A tryptophan in a loop between helices is the most distinctive residue of this site on the N-acetyltransferase GCN5 from Enterobacteriaceae. Every structure and outcome described here is computed, and none is measured.

Target sequence: MTQPQTSSRSQADAGEDLSVLLPDREVRIAGESVTIREYTLQDALTLHALLAPVVEALASVTENAWASYDAVEAVLASQHDAVIPLVAHSISRSPAFVAGLSGSEGMTLMDWWWSVNRHFFMNAVIRRLVCRQVTASASAGSSRSSSGPAPLPED

Starting design, a 92-residue minibinder: LEIDDPNLSPEDQRRVLELVDELEAIIDEFAPKSEAYYASPDMPENRGEYEKVKQKYVKRFQKIYDELQGYNYTNLEVPIKQIKLRAAMFFN

Co-folded model of the target and the binder:
Amino acid sequence: MTQPQTSSRSQADAGEDLSVLLPDREVRIAGESVTIREYTLQDALTLHALLAPVVEALASVTENAWASYDAVEAVLASQHDAVIPLVAHSISRSPAFVAGLSGSEGMTLMDWWWSVNRHFFMNAVIRRLVCRQVTASASAGSSRSSSGPAPLPED
Amino acid sequence: LEIDDPNLSPEDQRRVLELVDELEAIIDEFAPKSEAYYASPDMPENRGEYEKVKQKYVKRFQKIYDELQGYNYTNLEVPIKQIKLRAAMFFN
Repeated sequence: MTQPQTSSRSQADAGEDLSVLLPDREVRIAGESVTIREYTLQDALTLHALLAPVVEALASVTENAWASYDAVEAVLASQHDAVIPLVAHSISRSPAFVAGLSGSEGMTLMDWWWSVNRHFFMNAVIRRLVCRQVTASASAGSSRSSSGPAPLPED
Repeated sequence: LEIDDPNLSPEDQRRVLELVDELEAIIDEFAPKSEAYYASPDMPENRGEYEKVKQKYVKRFQKIYDELQGYNYTNLEVPIKQIKLRAAMFFN
């Protein structure tokens, strides 16, 4: 039976593809050993209400500019109500543990959390942007575009 | 990339495809450096040096991408946008 919420890499009888998720990371934060895990499909579904606003904010930054880590950091700060419980879930601790960290320990944890979960978030962002692009192209190709001005001459 | 673009002269299409190859080469060169940084046990201490290295690749990518935007390509629009999105995976 497949274990959808496990953080470990699955072992396949027929193959040797054991690296579907980024490896777990063990770090010391606030004098404790903390294990950080990449979100799974089950997490994407069960945590959707927390993930959706974060993914949406990241998508907006990525769509408008090269997302730098400073831009990512600003998005995560603006979404702190969702980010704190998301980080807590990734490390199997309470939100109170995360919220109570000192500024320096909290930012260190955020760096490690992003290192483990960056592919999860950016794949979700890219998928949303690609899906929007495909949907927009299909609509535009079938009829007149929106009556607004042509896209600005740019670029 | 073997997409034929009707809006481009043969010379311009050759140049555009060269620029696309350069963009992909930049991503392919940077991606393992990014993965090595995030895999390091010293990642937080290495952030400053990593950001310096990343910015060199970002500047190279941006310069080529800006030149590419000067062409009136059509069939290449979707592939080129997907390259930009792939770069965003690693520049963040």

Binder helices 2 and 3 meet that tryptophan, the target's Trp66, while helix 1 lies near the target's Arg118. Each step mutates the baseline, the best design so far. Mutated residues are always the binder's, and the partners they contact are the target's.

Step 1 puts glutamine in place of Met43, which rests on Asp111, Trp112 and Ser115, and tyrosine in place of Phe61, which lies against Trp66. There is reason to expect much weaker binding. Gln43 hydrogen-bonds to Ser115 but leaves Asp111. Tyr61 stays on Trp66, although binder Gln62 and Lys84 stop packing there. Both mutations add polarity where nonpolar packing may matter more.

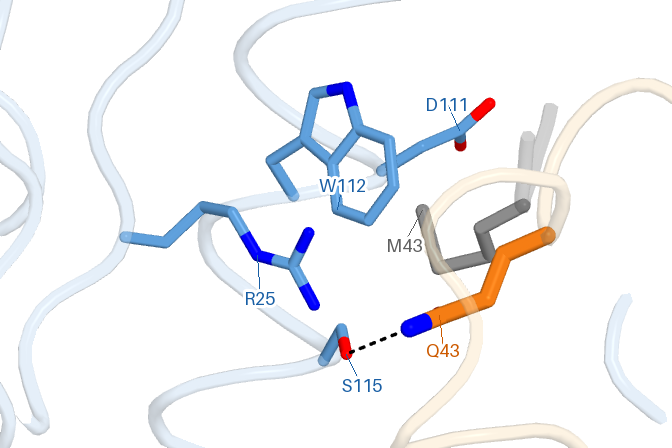
Glutamine in place of Met43 near target Asp111, Trp112 and Ser115, with the old side chain gray, the new one orange and target residues blue. Here and below, any dashes link polar atoms that lie close in one sampled model; some don't hold up in repeat predictions, and the text doesn't count them.

Step 2 tries leucine in place of Glu35, which forms a salt bridge with Arg118 and a hydrogen bond with His119, and histidine in place of Pro44, which touches Trp112. Per the run, predicted binding is severely compromised. The binder shifts, Leu35 finds no lasting partner, and His44 trades Trp112 for Thr108 and Asp111. The lost charge pair is a plausible cause.

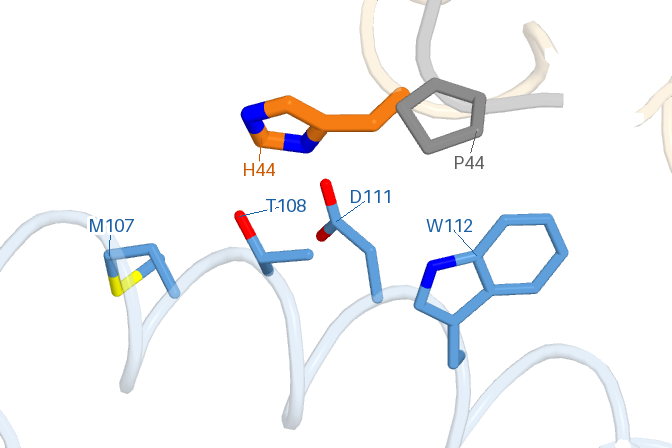
Histidine in place of Pro44, with target Thr108, Asp111 and Trp112.

Step 3 places serine at Tyr38, whose ring lies on Trp114, Ser115 and Arg118 while its backbone bonds to Arg25, and isoleucine at Lys84, which leans on Trp66. Should both mutations be made, recognition is predicted to deteriorate sharply. The binder cannot be placed reliably, so its contacts are unknown, though serine could hardly cover a ring's footprint.

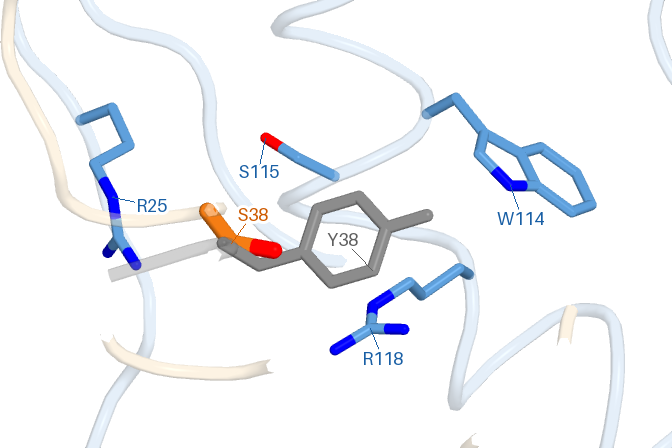
Serine in place of Tyr38, with target Trp114, Ser115 and Arg118.

Step 4 uses methionine in place of Glu35, the partner of Arg118 and His119, and serine in place of Ala87, which grazes Trp66. Following these mutations, the target is expected to be bound worse than by the baseline. Ser87 hydrogen-bonds to Trp66, but uncharged Met35 holds no partner, a loss that may outweigh the new bond.

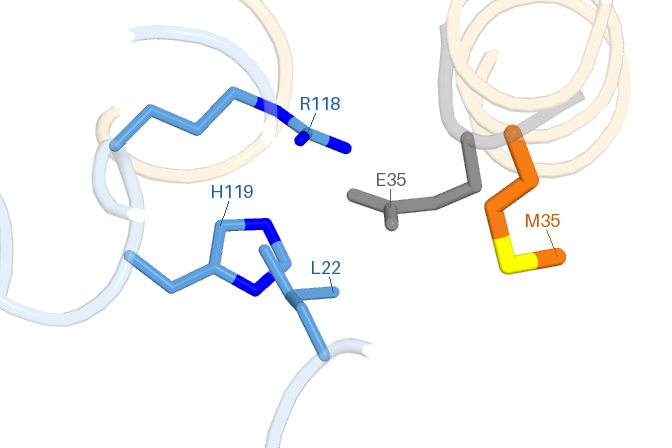
Methionine in place of Glu35, with target Arg118 and His119.

Step 5 introduces isoleucine in place of Pro44, on Trp112, and arginine in place of Lys54, which brushes Tyr69. There is reason to expect stronger binding, and this design becomes the baseline. Ile44 covers both Asp111 and Trp112, while Arg54 bonds to the Ala67 backbone and rests on Ser68. Added nonpolar surface and longer polar reach could each help.

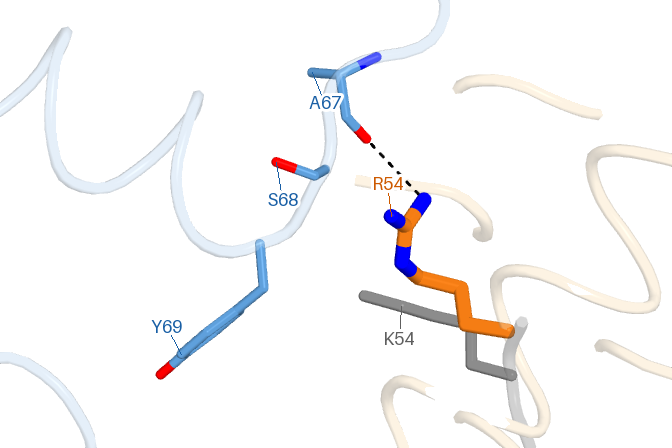
Arginine in place of Lys54, with target Ala67, Ser68 and Tyr69.

Step 6 combines leucine in place of Glu35, paired with Arg118, and methionine in place of Tyr38, which spans Trp114, Ser115 and Arg118. The computed binding appears badly compromised. The pose moves, Leu35 only skims Arg118, and Met38 misses Trp114. Hydrophobicity alone seems a poor substitute for a charge and a ring.

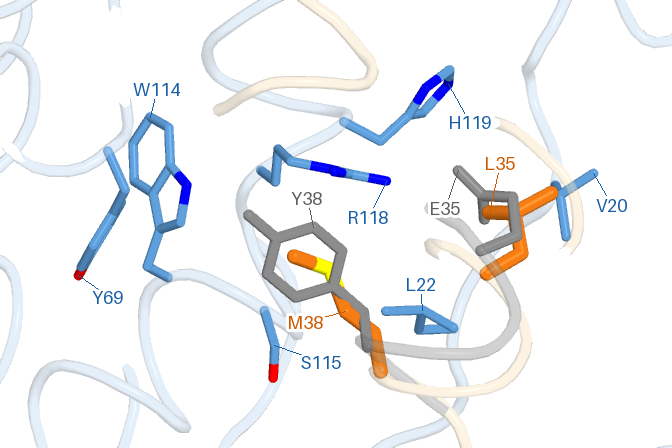
Leucine in place of Glu35 and methionine in place of Tyr38, with target Trp114, Arg118 and His119.

Step 7 puts glycine in place of Ala39, whose backbone bonds to Arg25, and proline back in place of Ile44, on Asp111 and Trp112. Should these mutations be made, modelled recognition deteriorates. Gly39 keeps the bond, but Pro44 touches only Trp112. This suggests that isoleucine is useful, although glycine may also loosen helix 1.

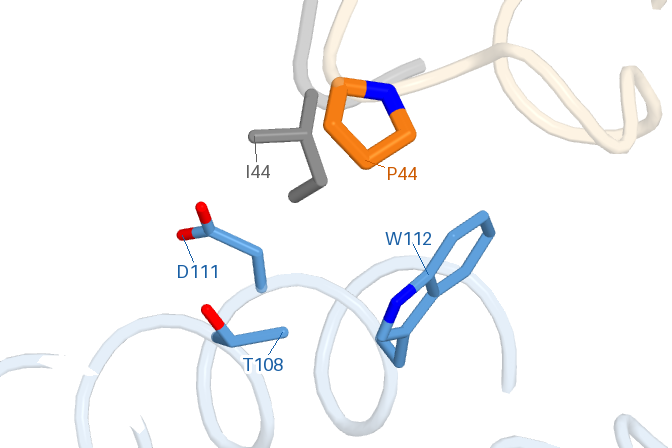
Proline in place of Ile44, with target Asp111 and Trp112.

Step 8 tries glutamine in place of Arg47, which lies on Tyr69 and forms salt bridges with Glu73 and Asp111, and leucine in place of Lys81, against Gln133. The target is then predicted to be bound about as well as by the baseline, which is retained. Gln47 hydrogen-bonds to Asp111 and Leu81 stays on Gln133. The salt bridges may be dispensable, or offset by new packing from binder Ile44 and Tyr65.

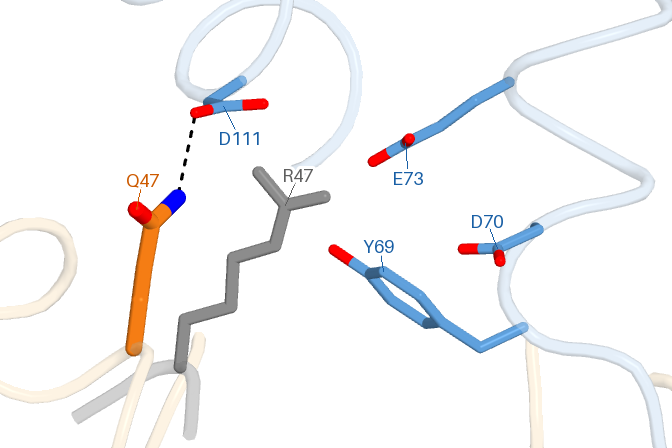
Glutamine in place of Arg47, with target Tyr69, Glu73 and Asp111.

Step 9 sets asparagine in place of both Ser40, which grazes Arg25 and Trp112, and Gln82, which has no regular partner. There is reason to expect neither stronger nor weaker binding, so the baseline stands. Both asparagines make only glancing contact, and the lost bond from binder Ala39 to Arg25 seems to cost little.

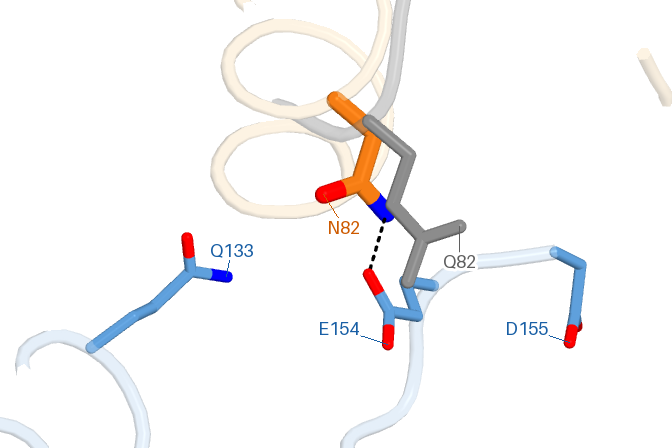
Asparagine in place of Gln82, with target Gln133.

Step 10 has asparagine in place of Lys81, on Gln133, and aspartate in place of Leu85, on Ile126 and Leu129. Per the run, the pair appears neutral for predicted binding and is not kept. Asn81 disengages, and Asp85 touches only Ile126. The contacts do not explain why a charge is tolerated beside this nonpolar patch.

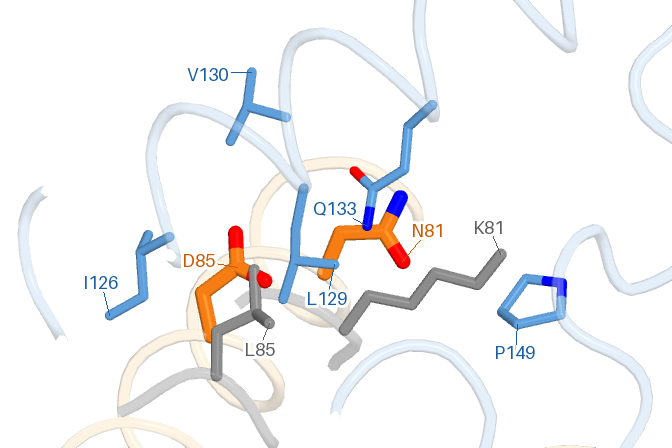
Aspartate in place of Leu85 and asparagine in place of Lys81, with target Ile126, Leu129 and Gln133.

Step 11 puts serine in place of Met43, on Asp111, Trp112 and Ser115, and tryptophan in place of Lys84, on Trp66. Should both be made, recognition is expected to deteriorate greatly. Ser43 scarcely reaches Trp112, Trp84 meets Glu63 and Trp66, and the binder shifts, with its Tyr38 leaving Arg25 and Trp114. A gap at 43 or bulk at 84 could be responsible.

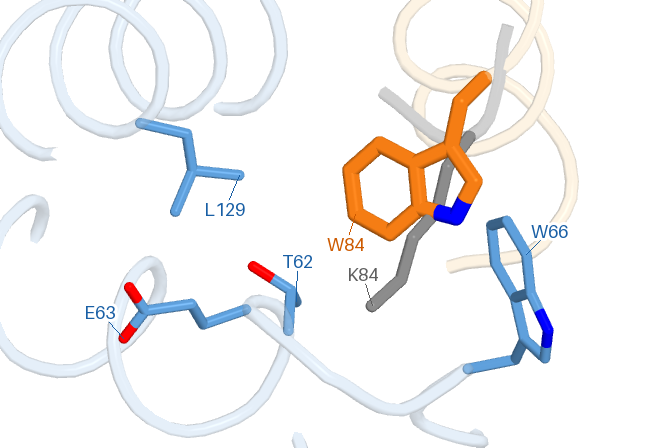
Tryptophan in place of Lys84, with target Glu63 and Trp66.

Step 12 introduces valine in place of Leu68, which has no stable target contact, and isoleucine in place of Ala88, which just reaches Thr62, Trp66 and Met122. Following these mutations, the target is predicted to be bound better, and both enter the baseline. In a shifted pose, Ile88 nestles among Thr62, Trp66, Ile126 and Leu129. Filling this largely nonpolar space is the likely reason, though Val68, still without a partner, could act indirectly.

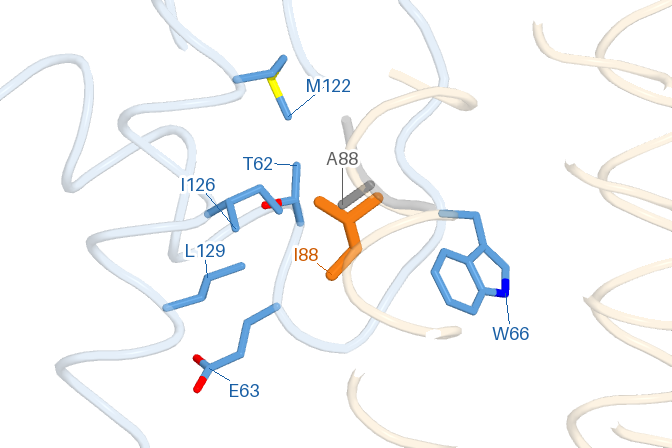
Isoleucine in place of Ala88, with target Thr62, Trp66, Ile126 and Leu129.

Step 13 tries aspartate in place of Lys81, now only brushing Gln133, and arginine in place of Lys84, which rests on Trp66 and bonds to Asn64 and the Glu63 backbone. There is reason to expect similar binding, and the baseline stays. Both new residues hydrogen-bond to Gln133, and Arg84 remains on Trp66, apparently an even exchange.

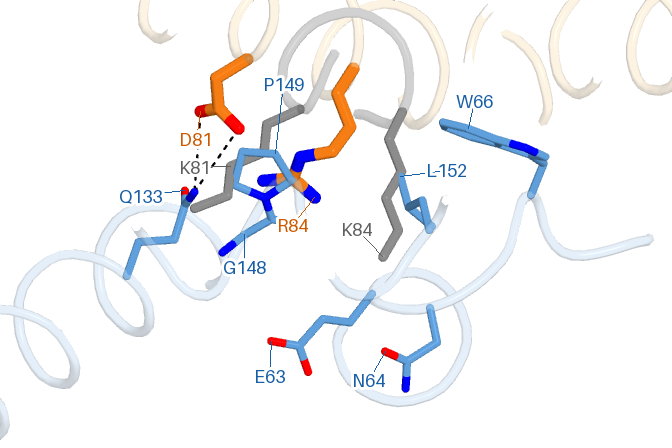
Arginine in place of Lys84 and aspartate in place of Lys81, with target Asn64, Trp66 and Gln133.

Step 14 puts leucine in place of both Tyr38, on Trp114, Ser115 and Arg118, and Arg54, on Ser68. The pair appears to compromise computed binding severely. The binder moves, Leu54 loses contact, and Leu38 falls short of Trp114, again suggesting that the ring's reach matters.

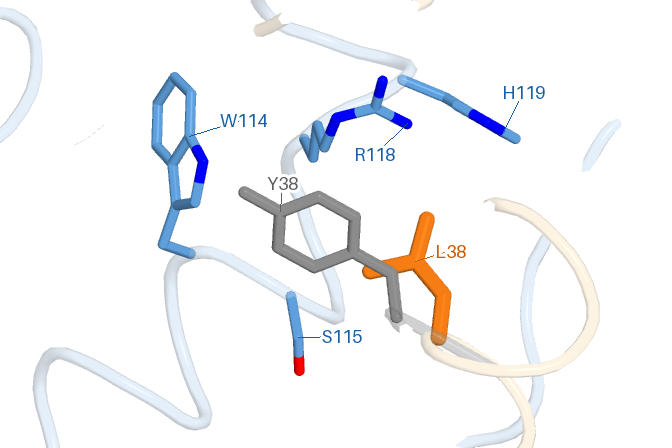
Leucine in place of Tyr38, with target Trp114, Ser115 and Arg118.

Step 15 uses serine in place of Glu35, bonded to Arg118 and His119, and valine in place of Met89, which lies along His119, Met122 and Asn123. Should both be made, predicted recognition deteriorates. Ser35 hardly reaches Arg118, and Val89 meets only Ile126. Both are probably too short for the original partners, and serine also lacks the charge.

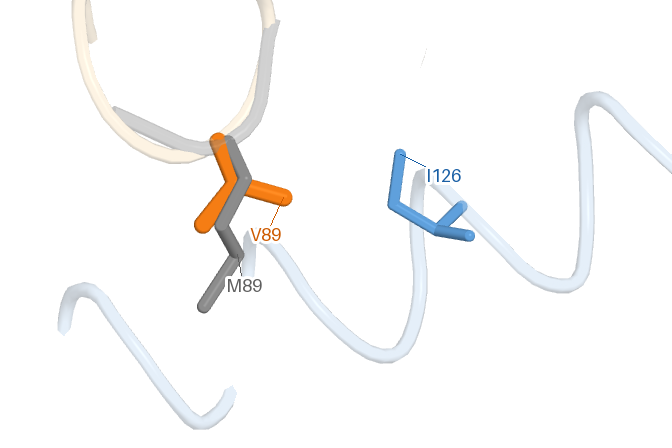
Valine in place of Met89 beside target Ile126, with the old binder laid onto the new pose.

Step 16 places threonine at Glu35, the partner of Arg118 and His119, and leucine at Met43, on Asp111, Trp112 and Ser115. The target is then expected to be bound far worse than by the baseline. Thr35 has no consistent contact, and Leu43 retains only Trp112. Beyond the missing salt bridge, branched leucine may fit less well than flexible methionine.

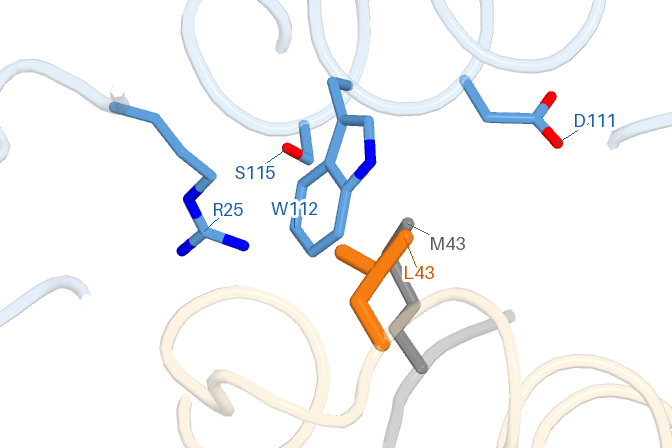
Leucine in place of Met43, with target Asp111, Trp112 and Ser115.

Step 17 tries proline in place of Tyr38, on Trp114, Ser115 and Arg118, and asparagine in place of Leu85, on Ile126 and Leu129. There is reason to expect much weaker binding. Pro38 keeps the Arg25 backbone bond but packs only against Ser115, and Asn85 only against Ile126. Since aspartate at 85 is tolerated earlier, losing the tyrosine is the likelier cause.

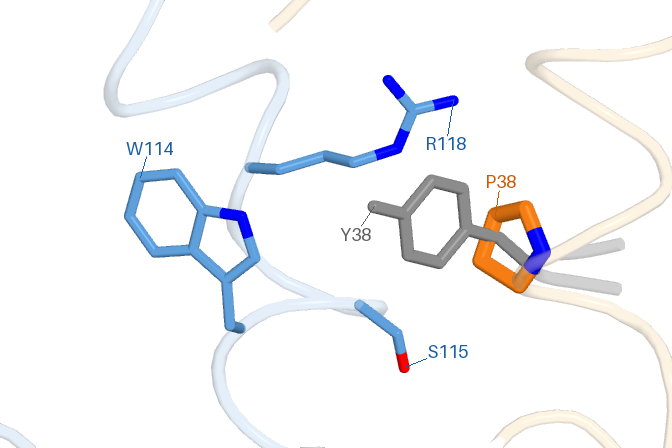
Proline in place of Tyr38, with target Trp114, Ser115 and Arg118.

The best design overall comes from step 12 and carries Ile44, Arg54, Val68 and Ile88. Its interface is confidently modelled, and it is predicted to bind better than the starting design.

Final sequence: LEIDDPNLSPEDQRRVLELVDELEAIIDEFAPKSEAYYASPDMIENRGEYEKVRQKYVKRFQKIYDEVQGYNYTNLEVPIKQIKLRAIMFFN

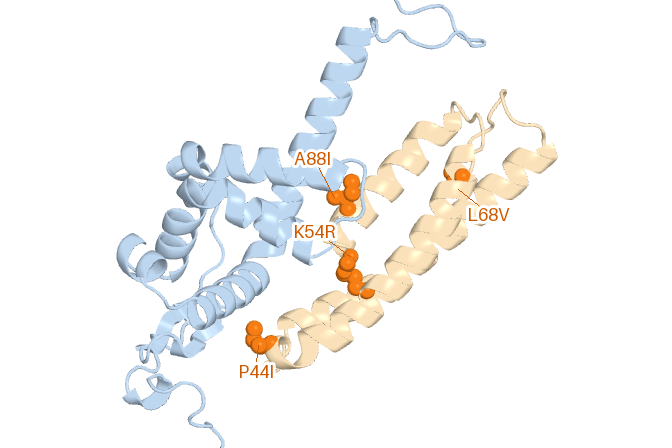
The final complex, with the target pale blue, the binder pale orange and side chains that differ from the start as orange spheres.

Because mutations come in pairs, each position's role is an inference. The predictions favor a binder with an acidic Glu35 facing the target's Arg118 and His119, an aromatic Tyr38 reaching Trp114, and a long, flexible Met43 across Asp111, Trp112 and Ser115. They also favor isoleucine at 44 against Trp112, arginine at 54 beside Ser68, and isoleucine at 88 between Trp66 and the Ile126–Leu129 patch, with Met89 retained. Binder positions 40, 47, 81, 82 and 85 seem more forgiving, and 84 accepts lysine or arginine. The predictions argue against removing the charge at 35, losing the ring at 38, or putting a polar or branched side chain at 43.